Mutating a nanobody against QueD from Ignisphaera aggregans

The target was the 6-carboxytetrahydropterin synthase QueD: MRYRVGVREYFSAAHRIENHQGPCRNLHGHTYIVDVEVESNSLSEMNMVIDIILLKKIARDAIEVLDHTYLNEVFRDKNVTSELIATYILERICTSLKALGITFLGIKVRIYESPTSWIEVEYP

The starting binder was a nanobody of 125 residues: EVQLLESGGGLVQPGGSLRLSCAASGRTLGILRMGWFRQAPGKGREFVATIWWIVGVTYYGDSVKGRFTISRDNSKNTAYLQMNSLRAEDTAVYYCAAADNPKIYYYSPDSYDYWGQGTQVTVSS

The predicted pose of the binder on its target:
């Protein structure tokens, strides 16, 4: 038996975009929609993969540090991409679950680049 | 509380290589990042490299990109810094650092909670 539990969160952050009218780049705010999913083949004594309220808190905490930030300064030695953002969020989720002693088969983080397209990272 | 123990510093000729190690002990479960900073006399601490502990993504300072490689062995709670093509300007005390906090500006010393004692790297003819 495989179980999956997931939550959806969002954050808003800024990045620079190129401006065709000259050398100045415009600061652009963007809302990122993020899905976090935990997979397991077992349930706790409470018959849950993980408490959904706890998973929401873990996901919110991982994402909140990015909320209302300038992503180019956060990741300044790399091109800021949805893959990079998702990888950071994945690290935070995994660290939190490990610290709480919660076992899992896998963690997925999905970031929507548009209403119809997304980037997804998975650990392991 | 996390303790960091550095090793591997020394004297090397320009163009040479060294490998630094940093073993973490104590309350290591919550470590998010480990990294290296360096401090030359009369200067502040300069960011060298960092690694995200579980997934292994790495970042480097501009002055060391392509020459230095950070890595980790989770089973030994140890981070490594392979320094190749060393130059005189790489001469500094190298500090291992670790963070268990949510701060994301990995290049800032203020984002790291635990520090090693430092190990001297000297690049000289």
């Amino acid at each position: 038996m495989r179980y999956r539990v997931g939550v959806r969160e969002y954050f808003s952050a800024a990045h620079r975009i190129e401006n065709h009218q000259g050398p100045c780049r415009n600061l652009h705010g963007h809302t990122y929609i993020v899905d976090v999913e935990v997979e397991s083949n077992s349930l706790s004594e409470m018959n849950m993969v993980i408490d959904i309220i706890l998973l929401k808190k873990i996901a919110r905490d991982a994402i909140e540090v990015l909320d209302h930030t300038y992503l180019n300064e956060v990741f300044r030695d790399k091109n800021v991409t949805s893959e990079l953002i998702a990888t950071y969020i994945l690290e935070r989720i995994c660290t939190s679950l490990k610290a709480l002693g919660i076992t899992f088969l896998g963690i997925k983080v999905r970031i929507y680049e548009s209403p119809t397209s997304w980037i997804e990272v998975e650990y392991p | 509380e996390v303790q960091l123990l550095e090793s591997g510093g020394g004297l090397v000729q320009p163009g040479g290589s060294l490998r630094l190690s940093c073993a973490a002990s104590g309350r290591t479960l919550g470590i998010l990042r480990m990294g290296w900073f360096r401090q030359a006399p009369g200067k502040g601490r300069e960011f060298v490299a960092t690694i995200w502990w579980i997934v292994g993504v790495t970042y480097y300072g501009d002055s060391v990109k392509g020459r230095f490689t950070i890595s980790r062995d989770n089973s030994k709670n140890t981070a490594y810094l392979q320094m190749n093509s060393l130059r005189a300007e790489d001469t500094a005390v190298y500090y291992c650092a670790a963070a268990d906090n949510p701060k994301i500006y990995y290049y800032s010393p203020d984002s790291y909670d635990y520090w090693g004692q430092g190990t001297q790297v000297t690049v000289s003819s």

The site on QueD was mostly helical. It comprised Val65, Val74 and Phe75, the loop residues Arg76 and Asp77, a helical stretch presenting Leu84, Thr87, Tyr88, Leu90, Glu91, Arg92, Cys94, Thr95 and Lys98, and Tyr123 on a strand. Residues are numbered sequentially along each chain, not by an antibody scheme. All structures and binding effects described here were inferred by computation, and none was measured. Each step mutated the best design so far, initially the starting nanobody, which could not be placed on the target with confidence.

The first step, Val55Phe/Ile104Phe, underperformed the starting design in silico. It replaced branched aliphatic side chains in the binder's CDR2 and CDR3 with larger aromatic rings. The binding geometry was uncertain both before and after, so no contact could explain the decline.

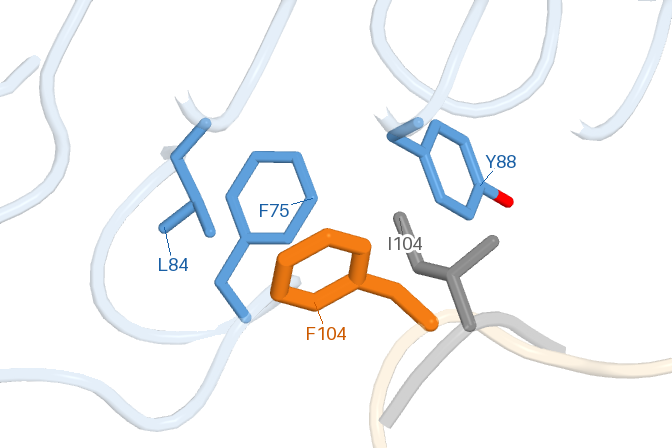
Ile104Phe near target Phe75, Leu84 and Tyr88, with the old binder overlaid on the new pose and, as in all close-ups, the old side chain gray, the new one orange and target residues blue. Only one of the repeated predictions is pictured each time, with dashes for its possible hydrogen bonds; the text counts only contacts that most of the models share.

Trp52Tyr/Tyr106Ala was computed to be unfavorable. The binder traded an indole for a smaller phenol in CDR2 and lost an aromatic ring altogether in CDR3. With no reliable placement to inspect, the cost could not be traced to either mutation.

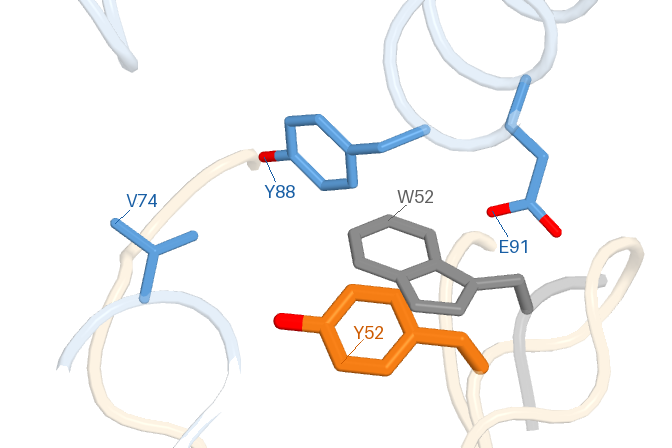
Trp52Tyr in the binder, shown with target Val74, Tyr88 and Glu91.

Pro102Tyr, in CDR3, was predicted to diminish binding. Replacing proline frees the backbone, and tyrosine adds considerable bulk, but the complex remained too uncertain to show whether either mattered.

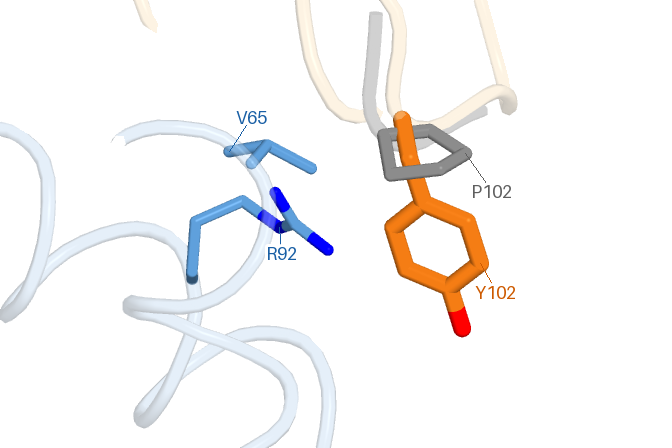
Pro102Tyr in the binder, shown with target Val65 and Arg92.

Tyr106Trp made no appreciable difference in silico. The larger aromatic side chain in CDR3 did not settle the nanobody into a credible position, and the starting sequence remained the best design so far.

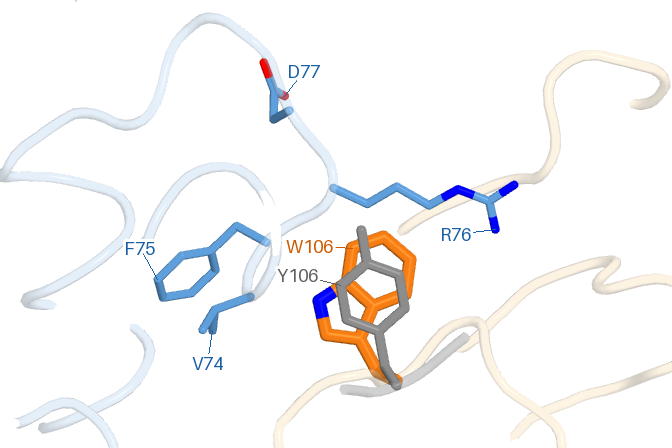
Tyr106Trp in the binder, shown with target Val74, Phe75, Arg76 and Asp77.

Ile54Val/Pro102Asp outperformed the starting design in silico, and both mutations were carried forward. The model now had a well-defined interface. In CDR2, binder Val54 rested against target Thr95 and Lys98, and its backbone formed a hydrogen bond with target Tyr123. In CDR3, binder Asp102 formed a salt bridge with target Arg92. The shorter side chain at 54 may have let its loop approach the helix, while the carboxylate at 102 offered a charge complement that neither proline nor tyrosine could. Because the mutations arrived together, neither could claim the gain alone.

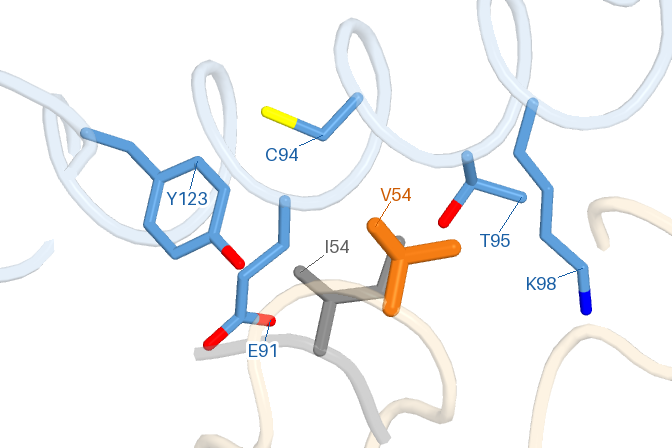
Ile54Val in the binder, shown with target Glu91, Cys94, Thr95, Lys98 and Tyr123.

Leu32Asn/Tyr107Ile left predicted binding about where it was and was not kept. In CDR1, binder Leu32 had touched target Thr95, and the asparagine reached Glu91 as well. In CDR3, binder Tyr107 had lain against target Arg76 and hydrogen-bonded to the backbone of target Glu73, whereas isoleucine only grazed Arg76. Nearby, binder Tyr105 shifted from target Glu73 and Val74 to Arg76, and binder Tyr106 lost its hydrogen bond to the backbone of target Phe75. Binder Leu29 and Ile104 picked up contacts with target Ala99 and Phe75, respectively. The gains and losses may simply have offset one another.

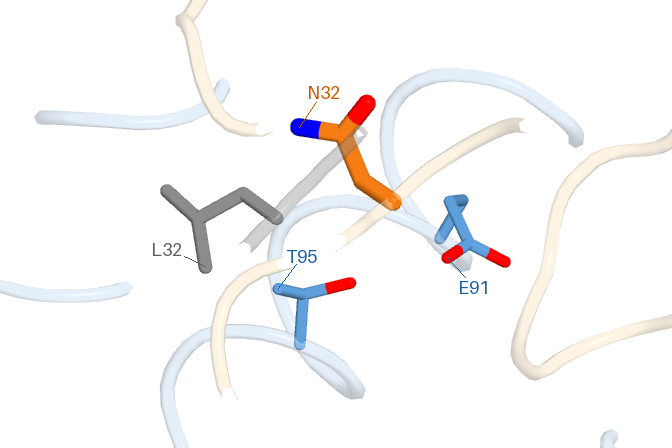
Leu32Asn in the binder, shown with target Glu91 and Thr95.

Trp52Lys was predicted to destabilize the complex. Binder Trp52 had spread across target Tyr88, Glu91 and Arg92 and donated a hydrogen bond to Glu91. With lysine, the nanobody no longer had a dependable pose. A positive charge might seem a good match for Glu91, but a thin, flexible chain cannot reproduce the broad face of an indole, and the positive Arg92 was also close. This single mutation suggested that the ring was an important support for the interface.

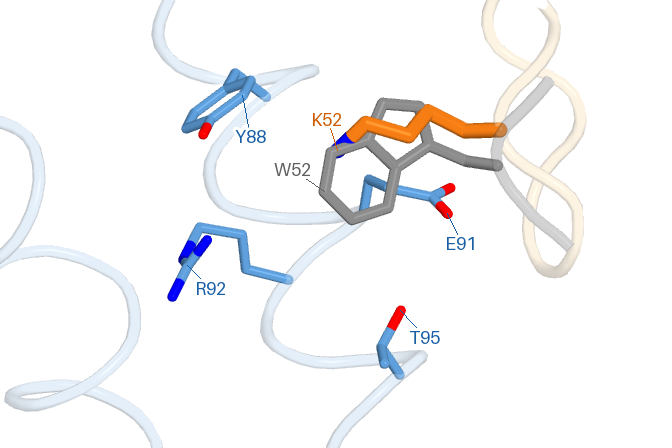
Trp52Lys in the binder, shown with target Tyr88, Glu91, Arg92 and Thr95.

Val55Thr/Val57Pro underperformed the best design so far in silico. In CDR2, binder Val55 had packed against target Cys94 and Tyr123, and binder Val57 against target Thr87 and Glu91. After the change, the placement became uncertain. Threonine puts a hydroxyl where valine has a methyl group, and proline constrains the backbone and removes its amide hydrogen. Either could have disturbed a loop lying close against the target.

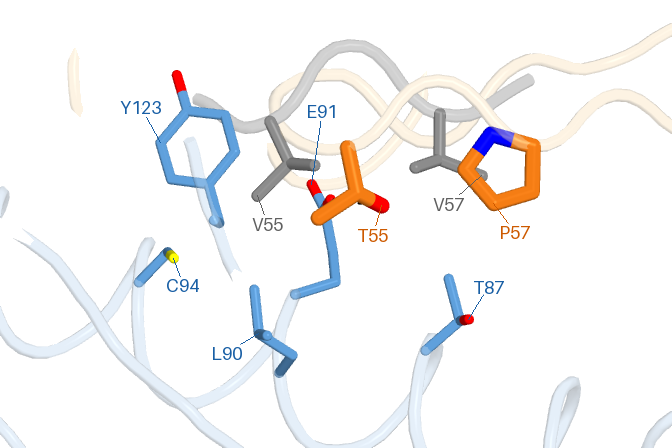
Val55Thr/Val57Pro in the binder, shown with target Thr87, Leu90, Glu91, Cys94 and Tyr123.

Trp52Arg/Lys103Gln was computed to be strongly unfavorable. Once again the tryptophan's contacts with target Tyr88, Glu91 and Arg92 were given up, and the model could not position the binder reliably. Binder Lys103, in CDR3, had made no consistent contact with the target, although an indirect role could not be excluded. Tyrosine, lysine and arginine at 52 had now each appeared in an underperforming design, consistent with a need for the size and shape of tryptophan.

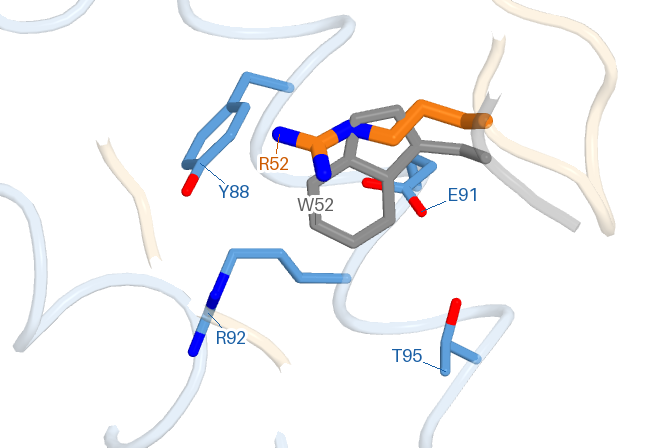
Trp52Arg in the binder, shown with target Tyr88, Glu91, Arg92 and Thr95.

Ile104Ala/Tyr106Phe was predicted to boost binding substantially and became the best design so far. Binder Ile104 had contacted target Val65, Val74 and Tyr88, while the smaller alanine sat among Val74, Phe75 and Tyr88. Removing the hydroxyl at binder position 106 ended a hydrogen bond to the backbone of target Phe75, and the phenylalanine lightly touched target Leu84.

Other contacts moved too. Binder Tyr105 left target Glu73 and Val74 to pack against Phe75, and binder Tyr107 lost its hydrogen bond to the Glu73 backbone. The backbone of binder Asp102 gained a hydrogen bond to target Tyr88, and binder Leu32 reached target Glu91. One plausible reading was that less bulk at 104 let CDR3 settle more snugly onto the hydrophobic patch, which would fit the poor showing of the earlier design containing Ile104Phe. Neither mutation was tested alone, however.

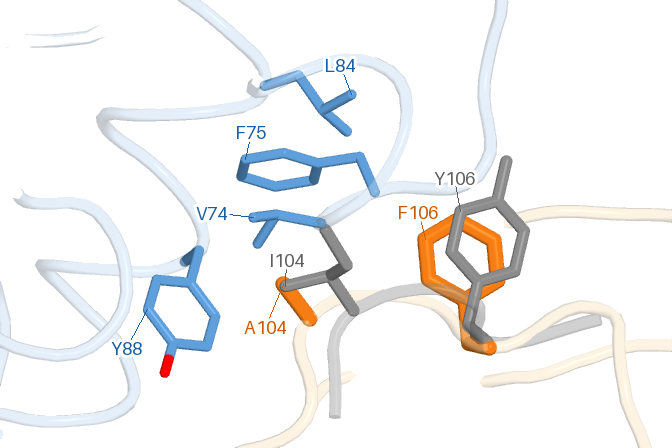
Ile104Ala/Tyr106Phe near target Val74, Phe75, Leu84 and Tyr88, with the old binder overlaid on the new pose.

Val55Leu/Asp110Gly was predicted to destabilize the complex severely. At binder position 55, leucine retained valine's contacts with target Leu90, Glu91 and Tyr123 and its backbone hydrogen bond to Glu91, but touched Thr87 in place of Cys94. In CDR3, glycine at 110 abolished the aspartate's salt bridge with target Arg76. Binder Leu32 and Val57 also lost contact with target Glu91 and Thr87, respectively, and binder Asp102 exchanged its backbone hydrogen bond to target Tyr88 for a salt bridge with Arg92. New contacts from binder Trp53 and Tyr105 did not compensate. The missing charge pair at 110 was a likely contributor, though the longer leucine may also have displaced CDR2.

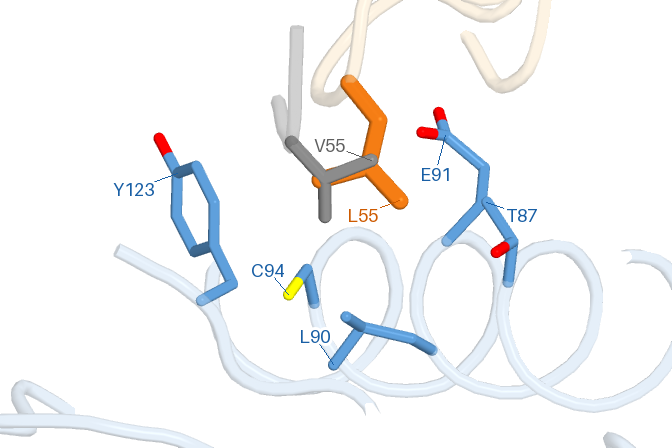
Val55Leu in the binder, shown with target Thr87, Leu90, Glu91, Cys94 and Tyr123.

Ser108Tyr underperformed by a wide margin in silico. Binder Ser108, in CDR3, had only brushed target Arg76. The tyrosine packed against that arginine, but binder Tyr105 lost its hydrogen bond to it. The ring probably crowded a target side chain that was already well engaged, so the added contact came at the expense of a more useful arrangement.

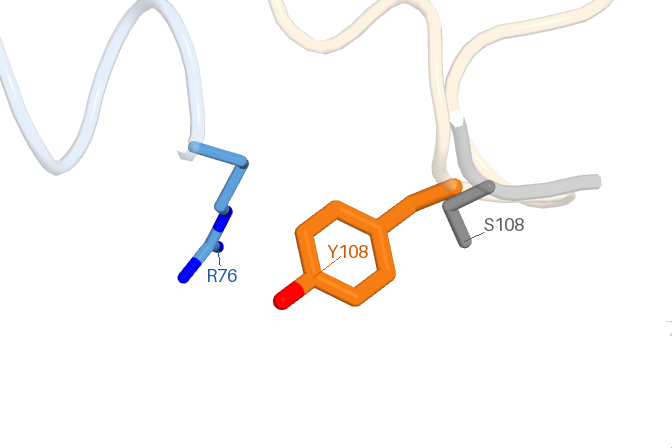
Ser108Tyr in the binder, shown with target Arg76.

Leu32Ile/Val57Ser was predicted to diminish binding sharply. Binder Leu32 had spanned target Glu91, Arg92 and Thr95, while isoleucine reached only Thr95. At binder position 57, valine's packing against target Thr87 gave way to a serine that touched and hydrogen-bonded to Glu91. In CDR3, binder Ala104 and Tyr105 both lost target Phe75, and Tyr105 lost its hydrogen bond to target Arg76. Tyr105 now touched target Glu73, and binder Asp102 paired with target Arg92. The new polar interactions apparently could not repay the lost packing, but the two mutations' shares were unresolved.

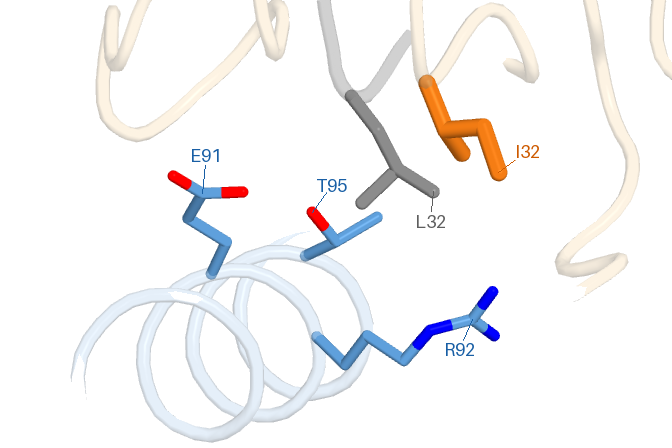
Leu32Ile in the binder, shown with target Glu91, Arg92 and Thr95.

Tyr107Arg was computed to be favorable and was carried forward. Binder Tyr107 had by then only skimmed target Arg76 and Asp77, whereas arginine formed a salt bridge with Asp77. No other contact changed, so the gain most likely came from placing a long, positive side chain within reach of that carboxylate, something the earlier isoleucine could not offer.

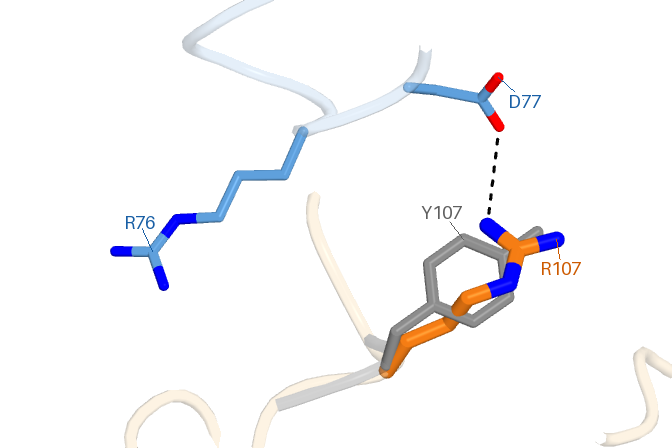
Tyr107Arg in the binder, shown with target Arg76 and Asp77.

Leu32Val/Asp102Gly was essentially neutral in silico and was not adopted. Valine at binder position 32 kept target Thr95 but lost Glu91 and Arg92. Glycine at 102 preserved the hydrogen bond to target Tyr88, which came from the backbone, and binder Trp53 gained a backbone hydrogen bond to target Glu91. The result suggested that the aspartate side chain was dispensable in this pose, and that lost reach at 32 could be tolerated.

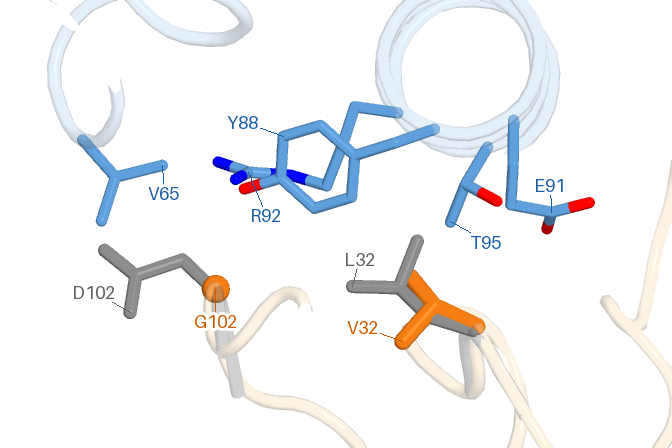
Leu32Val/Asp102Gly in the binder, shown with target Val65, Tyr88, Glu91, Arg92 and Thr95.

The best design overall carried Ile54Val/Pro102Asp/Ile104Ala/Tyr106Phe/Tyr107Arg. It far outperformed the starting nanobody in silico and had a confidently predicted interface.

Its sequence was: EVQLLESGGGLVQPGGSLRLSCAASGRTLGILRMGWFRQAPGKGREFVATIWWVVGVTYYGDSVKGRFTISRDNSKNTAYLQMNSLRAEDTAVYYCAAADNDKAYFRSPDSYDYWGQGTQVTVSS

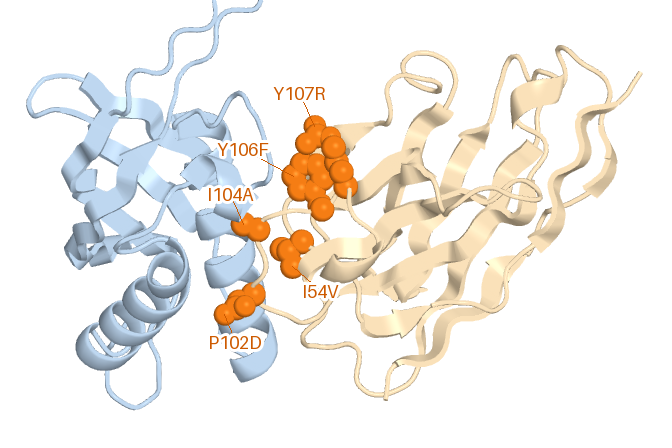
The whole final complex, with the target pale blue, the binder pale orange and the side chains that differ from the start as orange spheres.

Against this target, the predictions favored a binder that covered the helix around Glu91 with CDR2 and the region from Val74 to Asp77 with CDR3. In CDR2, they favored tryptophan at 52, over target Thr87, Tyr88 and Glu91, and compact hydrophobic side chains at 54, 55 and 57. Binder Val54 and Val55 packed against target Glu91 and Tyr123 while their backbones supplied hydrogen bonds, and binder Val57 and Tyr59 met target Thr87 and Leu84, respectively. In CDR3, the preferred combination was alanine at 104, against target Val74, Phe75 and Tyr88, with phenylalanine at 106, against target Leu84. Binder Tyr105, never mutated, packed against target Phe75, hydrogen-bonded to Arg76 and paired its backbone with that of Val74. Complementary charges completed the interface, with binder Arg107 facing target Asp77 and binder Asp110 facing target Arg76.

Binder positions 32 and 102 appeared more forgiving, and the salt bridge to target Arg92 was no guide to predicted affinity, since it also appeared in designs that fared much worse. The predictions argued most directly against lysine at 52 and a bulky ring at 108. With less certainty, because those mutations came in pairs, they also disfavored other replacements for Trp52, larger or more polar residues at 55, proline or serine at 57, phenylalanine at 104 and removal of the negative charge at 110.